Biochemist: The target is a CBS domain-containing protein from Acidobacteriota, possibly just one domain of it, and the design is an 84-residue minibinder.

Target: MRCREIMTRDLAVATRDTPLIDVAAMMKDEDTGVIPVVEYDGTAITSGDANDAGNTRTANGIRGHGHLVGLITDRDIVVRSIAEGKDPRTTRAEEIMTTDISTAKPNDRVVDVIRKMGDKQVRRIPVVGDNGQLRGMISMADIALETEEDTELADALEEISSGSSFWNKIFG

Starting design: GEEEFFRRLRRLTSVRDMLRLIRSYFKREVRTEAEQERVMSRTFDELGPRLPHRDMLRVLLLEADFPDQARAAFQRYEARRAAQ

In silico complex, binder last:
């Protein structure tokens, strides 16, 4: 099973200059604790691989693939904005986003992504193309839903989860 | 509500459909750490006789909002199973 087979393609995304209050509104509307931050370079809107293509939603509507530049979590908002007394109406996404991001490619094996989630202590990983364009998001819950028919993936999950180290990494 | 959730869960025979129902219910209806732990603990008890261990792990991995409570419920479930 490959990431492109299970990844979520329809994503709400922020850009570098999206106000933090709009990012928080996206989290509420999408019922998610993570919003990718993307950058458009003037050519990314009109190009993409149609087979792996998805449309991303911004505050200004549907756009093509953007280049992934960061992630914002609900924890980032609390710790890096609210706790520091920043105004969410004027704080931009790039000011608080996480830029050291573990990613996967559409053709990566899901078993390898599970191991990366454990090693990096993350429950979601962005899926990016060769150019760094955001193609989707893969979550541990998505993997859990899709493992029924993939015995290699199910065996890998059980092997990884039999040690206390996995649970400490994932839940932490 | 909660009793309707468990009634629907008992009727399902597909593990994938069970996981979808669980994910949907916990996302929409379970709002507190105490609710998460209590309802998740009951979910493990209801499914444990029906599902192999690897599918029980899949249930645990669905939870994103209250992962510590889900882990605690699963650990207590495992302890109860081992005592039998």
């Amino acid at each position: 099973m490959r990431c492109r087979e299970i990844m979520t393609r329809d994503l709400a995304v922020a850009t570098r200059d999206t106000p933090l209050i709009d990012v928080a509104a996206m989290m509420k509307d999408e019922d998610t604790g993570v919003i990718p931050v993307v950058e458009y370079d003037g050519t990314a809107i009109t190009s993409g691989d149609a087979n792996d293509a998805g449309n991303t939603r911004t505050a200004n509507g549907i756009r093509g693939h953007g280049h992934l530049v960061g992630l914002i979590t609900d924890r980032d908002i609390v710790v890096r904005s609210i706790a520091e007394g920043k105004d969410p109406r004027t704080t931009r996404a790039e000011e608080i986003m996480t830029t050291d991001i573990s990613t996967a490619k559409p053709n990566d094996r899901v078993v390898d992504v599970i191991r990366k989630m454990g090693d990096k202590q993350v429950r979601r990983i962005p899926v990016v193309g060769d150019n760094g364009q955001l193609r989707g998001m893969i979550s541990m819950a998505d993997i859990a839903l899709e493992t029924e028919e993939d015995t290699e993936l199910a065996d890998a999950l059980e092997e990884i989860s039999s040690g206390s180290s996995f649970w400490n990494k994932i839940f932490g | 509500g909660e009793e309707e959730f468990f009634r629907r869960l008992r009727r399902l025979t597909s593990v994938r459909d069970m996981l979808r129902l669980i994910r949907s219910y916990f996302k929409r209806e379970v709002r507190t750490e105490a609710e998460q732990e209590r309802v998740m603990s009951r979910t493990f008890d209801e499914l444990g006789p029906r599902l192999p261990h690897r599918d029980m792990l899949r249930v645990l991995l669905l939870e994103a909002d209250f992962p510590d409570q889900a882990r605690a419920a699963f650990q207590r479930y495992e302890a109860r199973r081992a005592a039998q």

How does the binder sit?

Structural biologist: All structures and binding effects here are predicted by computation, not measured in a laboratory. From binder helix 2, R16, R23 and K27 form salt bridges with target E146, D142 and D31, while L19 rests on target L145. From helix 4, binder L57, L60, L61 and L62 cover a largely hydrophobic target surface that includes M140, L145, L157, W167 and F171. Binder P67 and R71 also reach the aromatic end of that surface.

Biochemist: The starting design is our incumbent, the best so far. What happens to a mutant with L19→A and R20→H?

Structural biologist: A large predicted loss. Both sit in binder helix 2, where L19 packs against target L145 and R20 only grazes it. Alanine probably leaves that leucine less well covered, but the mutant cannot be placed reliably, and the two edits cannot be judged separately.

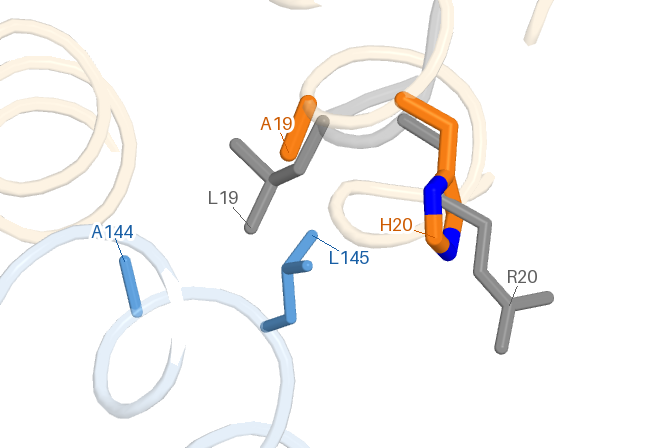
L19→A and R20→H beside target A144 and L145, with old side chains gray, new ones orange and target residues blue. Dashes in these pictures mark polar contacts in a single prediction; a bond that most other predictions lack is treated as absent in the text.

Biochemist: What about R58→Y with A64→R, in helix 4?

Structural biologist: The predicted loss is again large. Binder R58 hydrogen-bonds to target T147 and the backbone of A144 and L145, which a rigid tyrosine could hardly reproduce. Binder A64 lies near target R123 and R124, so arginine there might be repelled. Either explanation is an inference, since the mutant's pose is uncertain.

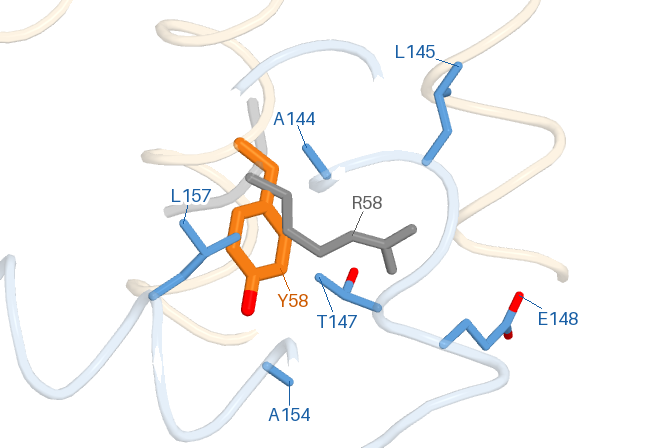
R58→Y near target A144, L145, T147 and E148.

Biochemist: And R23→A together with L57→F?

Structural biologist: That pair brings a predicted loss. Alanine cannot keep binder R23's salt bridge to target D142, and phenylalanine adds bulk where binder L57 meets target E158 and W167. No dependable pose emerges to show which matters more.

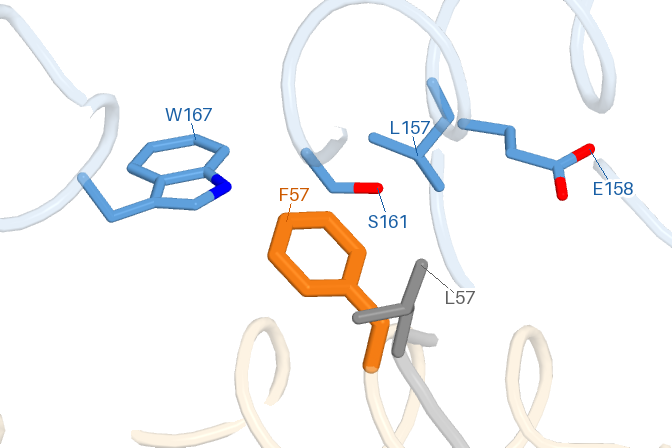
L57→F near target L157, E158, S161 and W167.

Biochemist: How does L62→F do alone?

Structural biologist: It is a predicted loss. Binder L62, in helix 4, lies against target A141 and L145. The mutant has no settled placement, but the edit preserves hydrophobicity, which suggests that the size or shape of the ring is the difficulty.

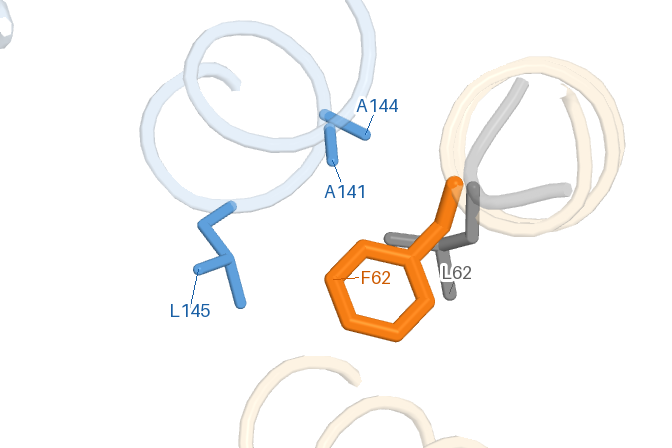
L62→F beside target A141, A144 and L145.

Biochemist: What does R54→P do?

Structural biologist: It causes a large predicted loss. Binder R54 packs on target A154 from helix 4. Proline removes a long, positive side chain near an acidic target surface and also restricts the backbone. Either could contribute, and the pose is too doubtful to decide.

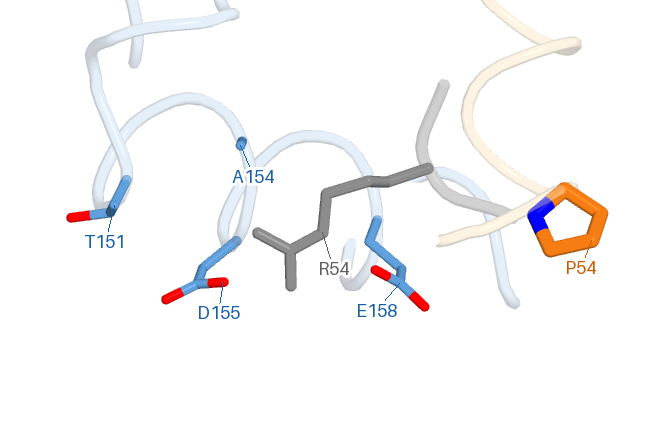
R54→P near target A154, D155 and E158, with the mutant laid onto the earlier design's pose.

Biochemist: Back in helix 2, what about R16→Y?

Structural biologist: Predicted binding is essentially unchanged. The tyrosine gives up the salt bridge to target E146, packs on target L145 and keeps the backbone hydrogen bond to target E148. Elsewhere, binder D65 comes close to the like-charged target D31. New packing may offset the lost charge pair, but the incumbent stays.

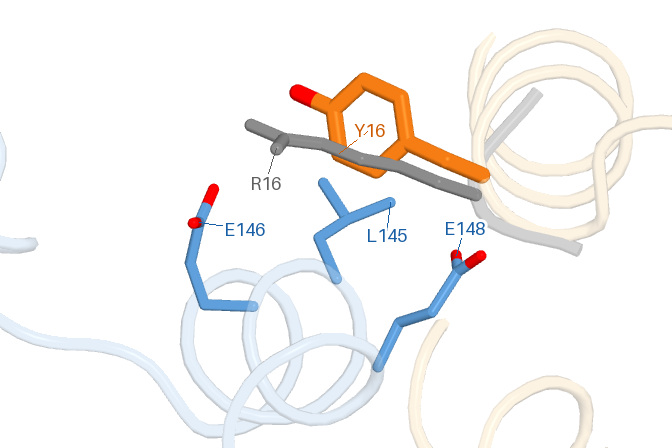
R16→Y beside target L145, E146 and E148.

Biochemist: And L19→F with R23→P?

Structural biologist: Together they give a large predicted loss, with no reliable pose. Phenylalanine changes the shape presented to target L145, while proline removes the salt bridge to target D142 and probably disrupts binder helix 2. Their effects cannot be separated.

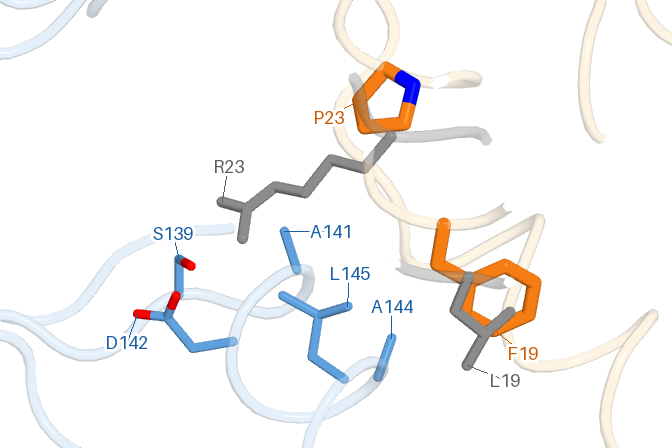
L19→F and R23→P near target A141, D142 and L145.

Biochemist: How does L61→I compare?

Structural biologist: The prediction is about level, so the edit is not kept. Like leucine, isoleucine at this helix 4 position touches target M140, L157 and W167, though it trades F166 for A144. Nearby contacts reshuffle: binder A64 and A70 reach target F171, while binder R58 and L62 lose contacts with target L145. The pocket seems to accept either aliphatic shape.

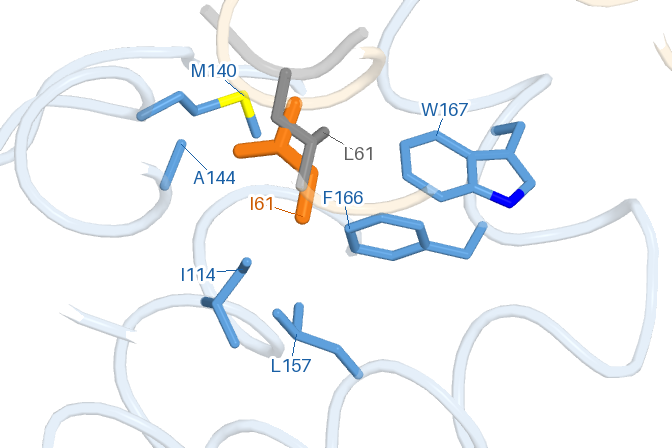
L61→I among target M140, A144, L157, F166 and W167.

Biochemist: What comes of K27→L with L62→E?

Structural biologist: A large predicted loss, and the mutant's placement is unresolved. Leucine cannot form binder K27's salt bridge with target D31. Glutamate puts a charge where binder L62 meets the nonpolar target A141 and L145. Both changes plausibly cost something.

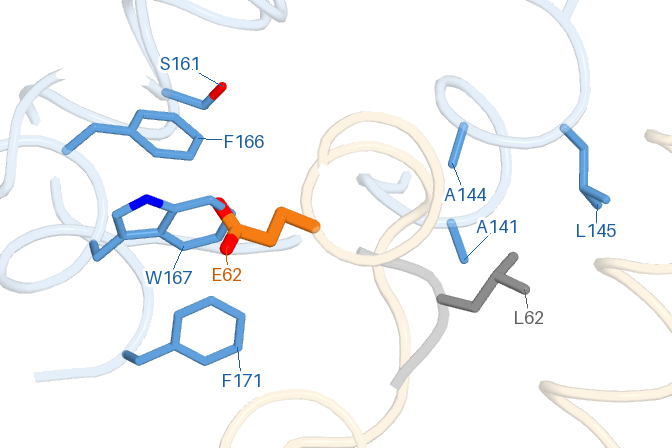
L62→E near target A141, A144 and L145, with the mutant laid onto the earlier design's pose.

Biochemist: And D65→E, in helix 4?

Structural biologist: This is a predicted gain, and the mutant becomes the incumbent. Binder D65 has no persistent target contact. Glutamate forms a salt bridge with target R124, hydrogen-bonds to the backbone of target M140 and A141, and packs on A141. The charge is the same, so the extra methylene probably supplies the necessary reach. Binder L57 and L61 also pick up target L157 and I143 respectively, although some contacts with target L145 and W167 drop away.

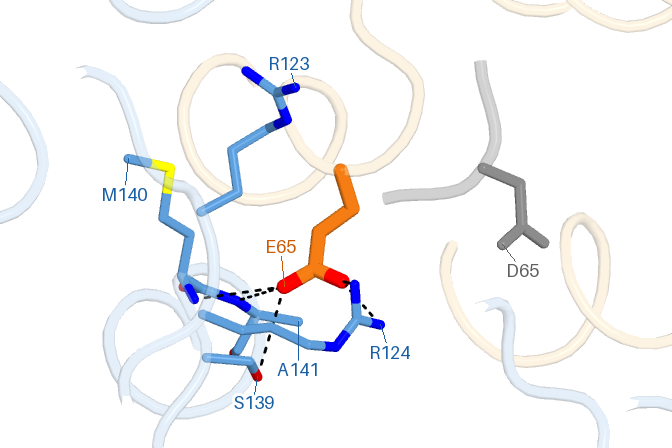
D65→E near target R124, S139, M140 and A141, with the old binder laid onto the new pose.

Biochemist: From that incumbent, what about A64→G with E65→D?

Structural biologist: The result is a predicted loss. Aspartate again finds no steady partner, giving up target R124 and the backbone bonds, which fits the argument about reach. However, glycine also removes binder A64's packing on target F171 and may loosen the helix, so both edits could contribute.

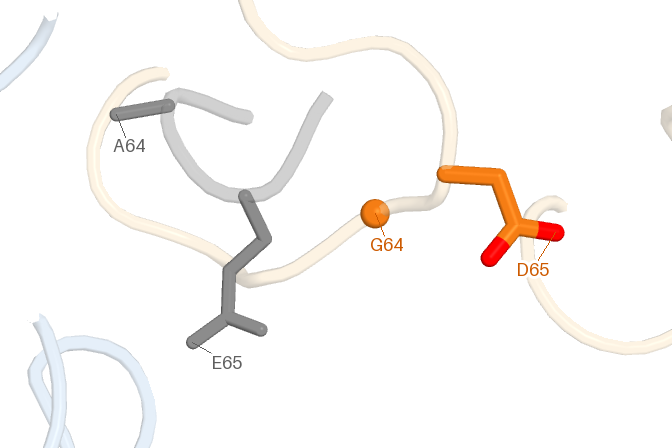
E65→D and A64→G, with the old binder laid onto the new pose and no target residue close enough to be drawn.

Biochemist: What happens with R54→F and L60→E?

Structural biologist: They produce a large predicted loss. In the incumbent, binder R54 forms salt bridges with target D155 and E158, and binder L60 packs on target W167 and F171. The mutant offers a ring to the acids and an acid to the rings. Both look like mismatches, though there is no trustworthy pose to confirm it.

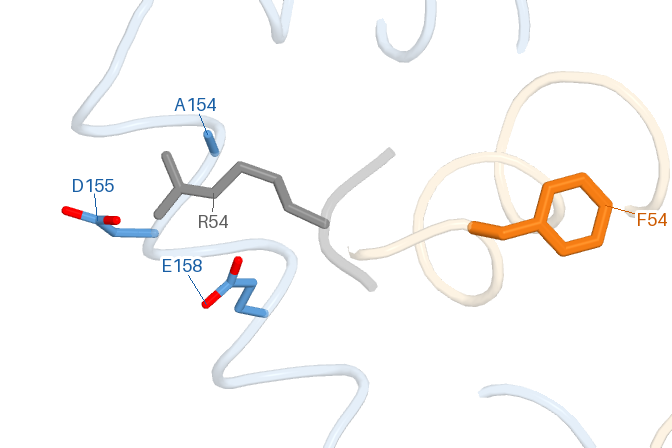
R54→F near target A154, D155 and E158, with the mutant laid onto the earlier design's pose.

Biochemist: And R58→K with L60→P?

Structural biologist: Here too the predicted loss is large. Lysine hydrogen-bonds to target T147 but lacks arginine's salt bridge to target E148 and its bond to the A144 backbone. Proline still touches target W167 but loses F171. Binder E65 also loses its salt bridge to target R124, so proline may be distorting helix 4, though neither edit is tested alone.

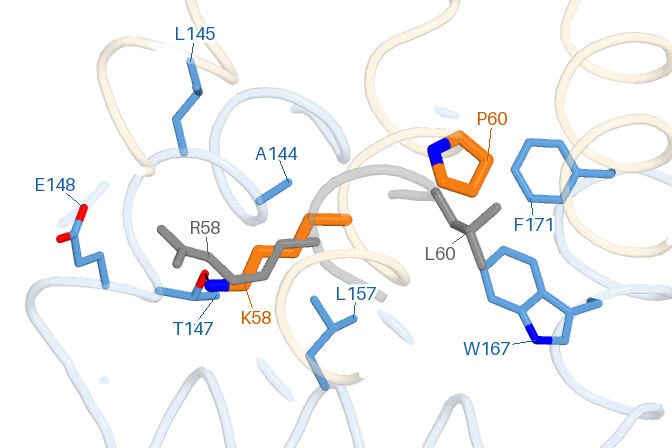
R58→K and L60→P near target A144, T147, E148, W167 and F171.

Biochemist: How about P67→A with R71→Y?

Structural biologist: The pair yields a predicted gain, and both edits enter the incumbent. In binder helix 5, R71 by now touches only target G172, whereas tyrosine packs on target S164, W167 and F171. A broad ring plausibly suits that aromatic patch. In the preceding loop, alanine only brushes target R123 and F171, which proline packs against, and binder D68 gains a salt bridge to R123. This mutant alone cannot divide the credit.

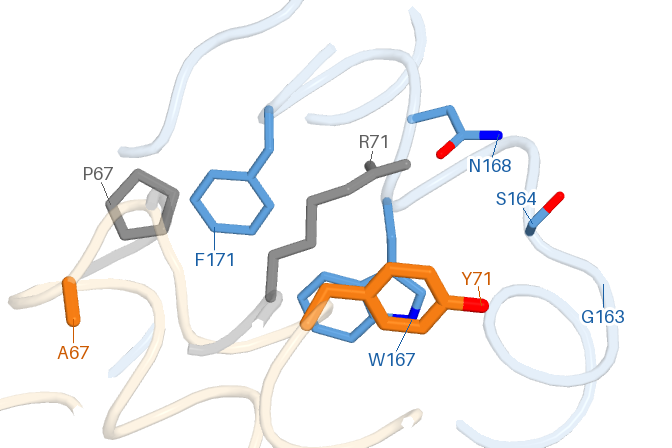
R71→Y and P67→A near target S164, W167 and F171, with the old binder laid onto the new pose.

Biochemist: What does Y71→R do, with A67 left in place?

Structural biologist: It leads to a large predicted loss. Arginine holds no lasting target contact, so the packing on target S164, W167 and F171 disappears, and binder L61 loses target I114. This isolates the tyrosine as important in this background. Whether A67 helps at all remains open.

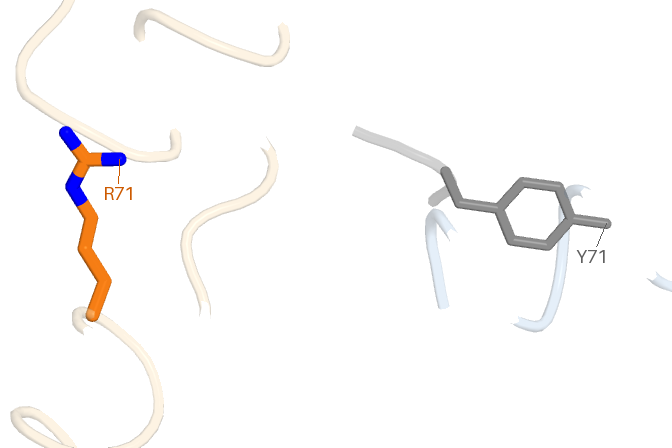
Y71→R, with the old binder laid onto the new pose and no target residue close enough to be drawn.

Biochemist: And A64→R combined with Y71→R?

Structural biologist: Another large predicted loss, without a dependable pose. In the incumbent, binder A64 packs on target F171 and makes a backbone hydrogen bond to target R123. Arginine might crowd that spot, but removing the tyrosine is already costly, so A64→R cannot be assigned a penalty of its own.

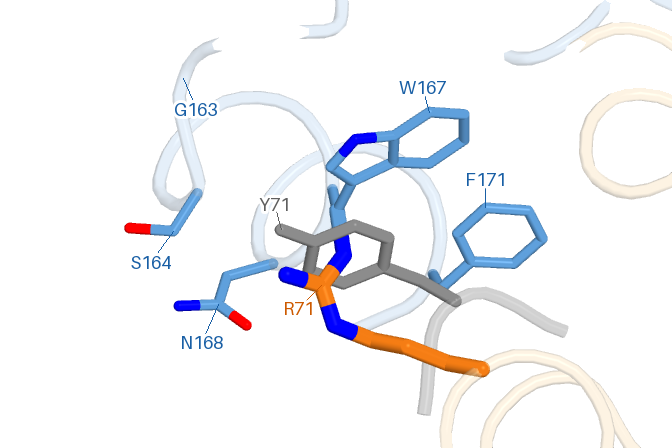
Y71→R near target S164, W167, N168 and F171.

Biochemist: Which design comes out best overall?

Structural biologist: The one carrying D65→E, P67→A and R71→Y. It shows a large predicted gain over the start, and its interface is modelled with confidence.

Final design: GEEEFFRRLRRLTSVRDMLRLIRSYFKREVRTEAEQERVMSRTFDELGPRLPHRDMLRVLLLEAEFADQAYAAFQRYEARRAAQ

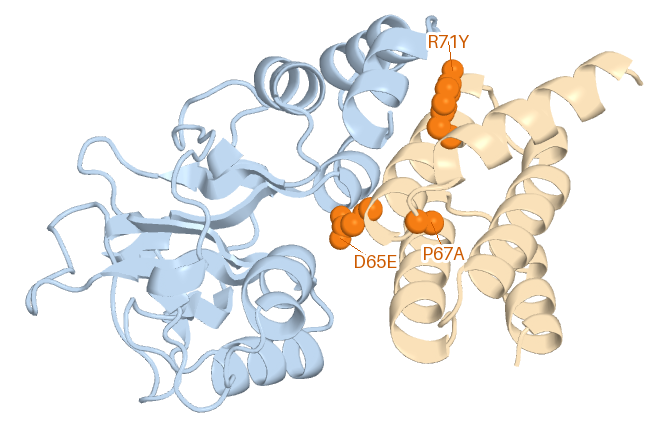
The whole final complex, with the target pale blue, the binder pale orange and the side chains that differ from the start as orange spheres.

Biochemist: So what does this target want from a binder?

Structural biologist: The predictions favor a hydrophobic center with well-placed charges around it. Binder L57, L60, L61 and L62 supply that center, with isoleucine tolerated at 61, and binder L19 covers target L145. The clearest preferences are glutamate at binder position 65, long enough to reach target R124 and the A141 backbone, and tyrosine at 71, lying against target W167 and F171.

Around the edge, the favored design pairs binder R23 with target D142, R54 with D155 and E158, R58 with E148, and D68 with R123, and keeps a small alanine at 64. These features rest mostly on modelled contacts and combined edits, so they are less certain. Binder position 16 accepts arginine or tyrosine.

The predictions argue against phenylalanine at 62, proline at 54, aspartate at 65 and arginine at 71. With weaker evidence from paired edits, they also discourage prolines within the contacting helices and acids at 60 or 62, where the target offers a nonpolar surface.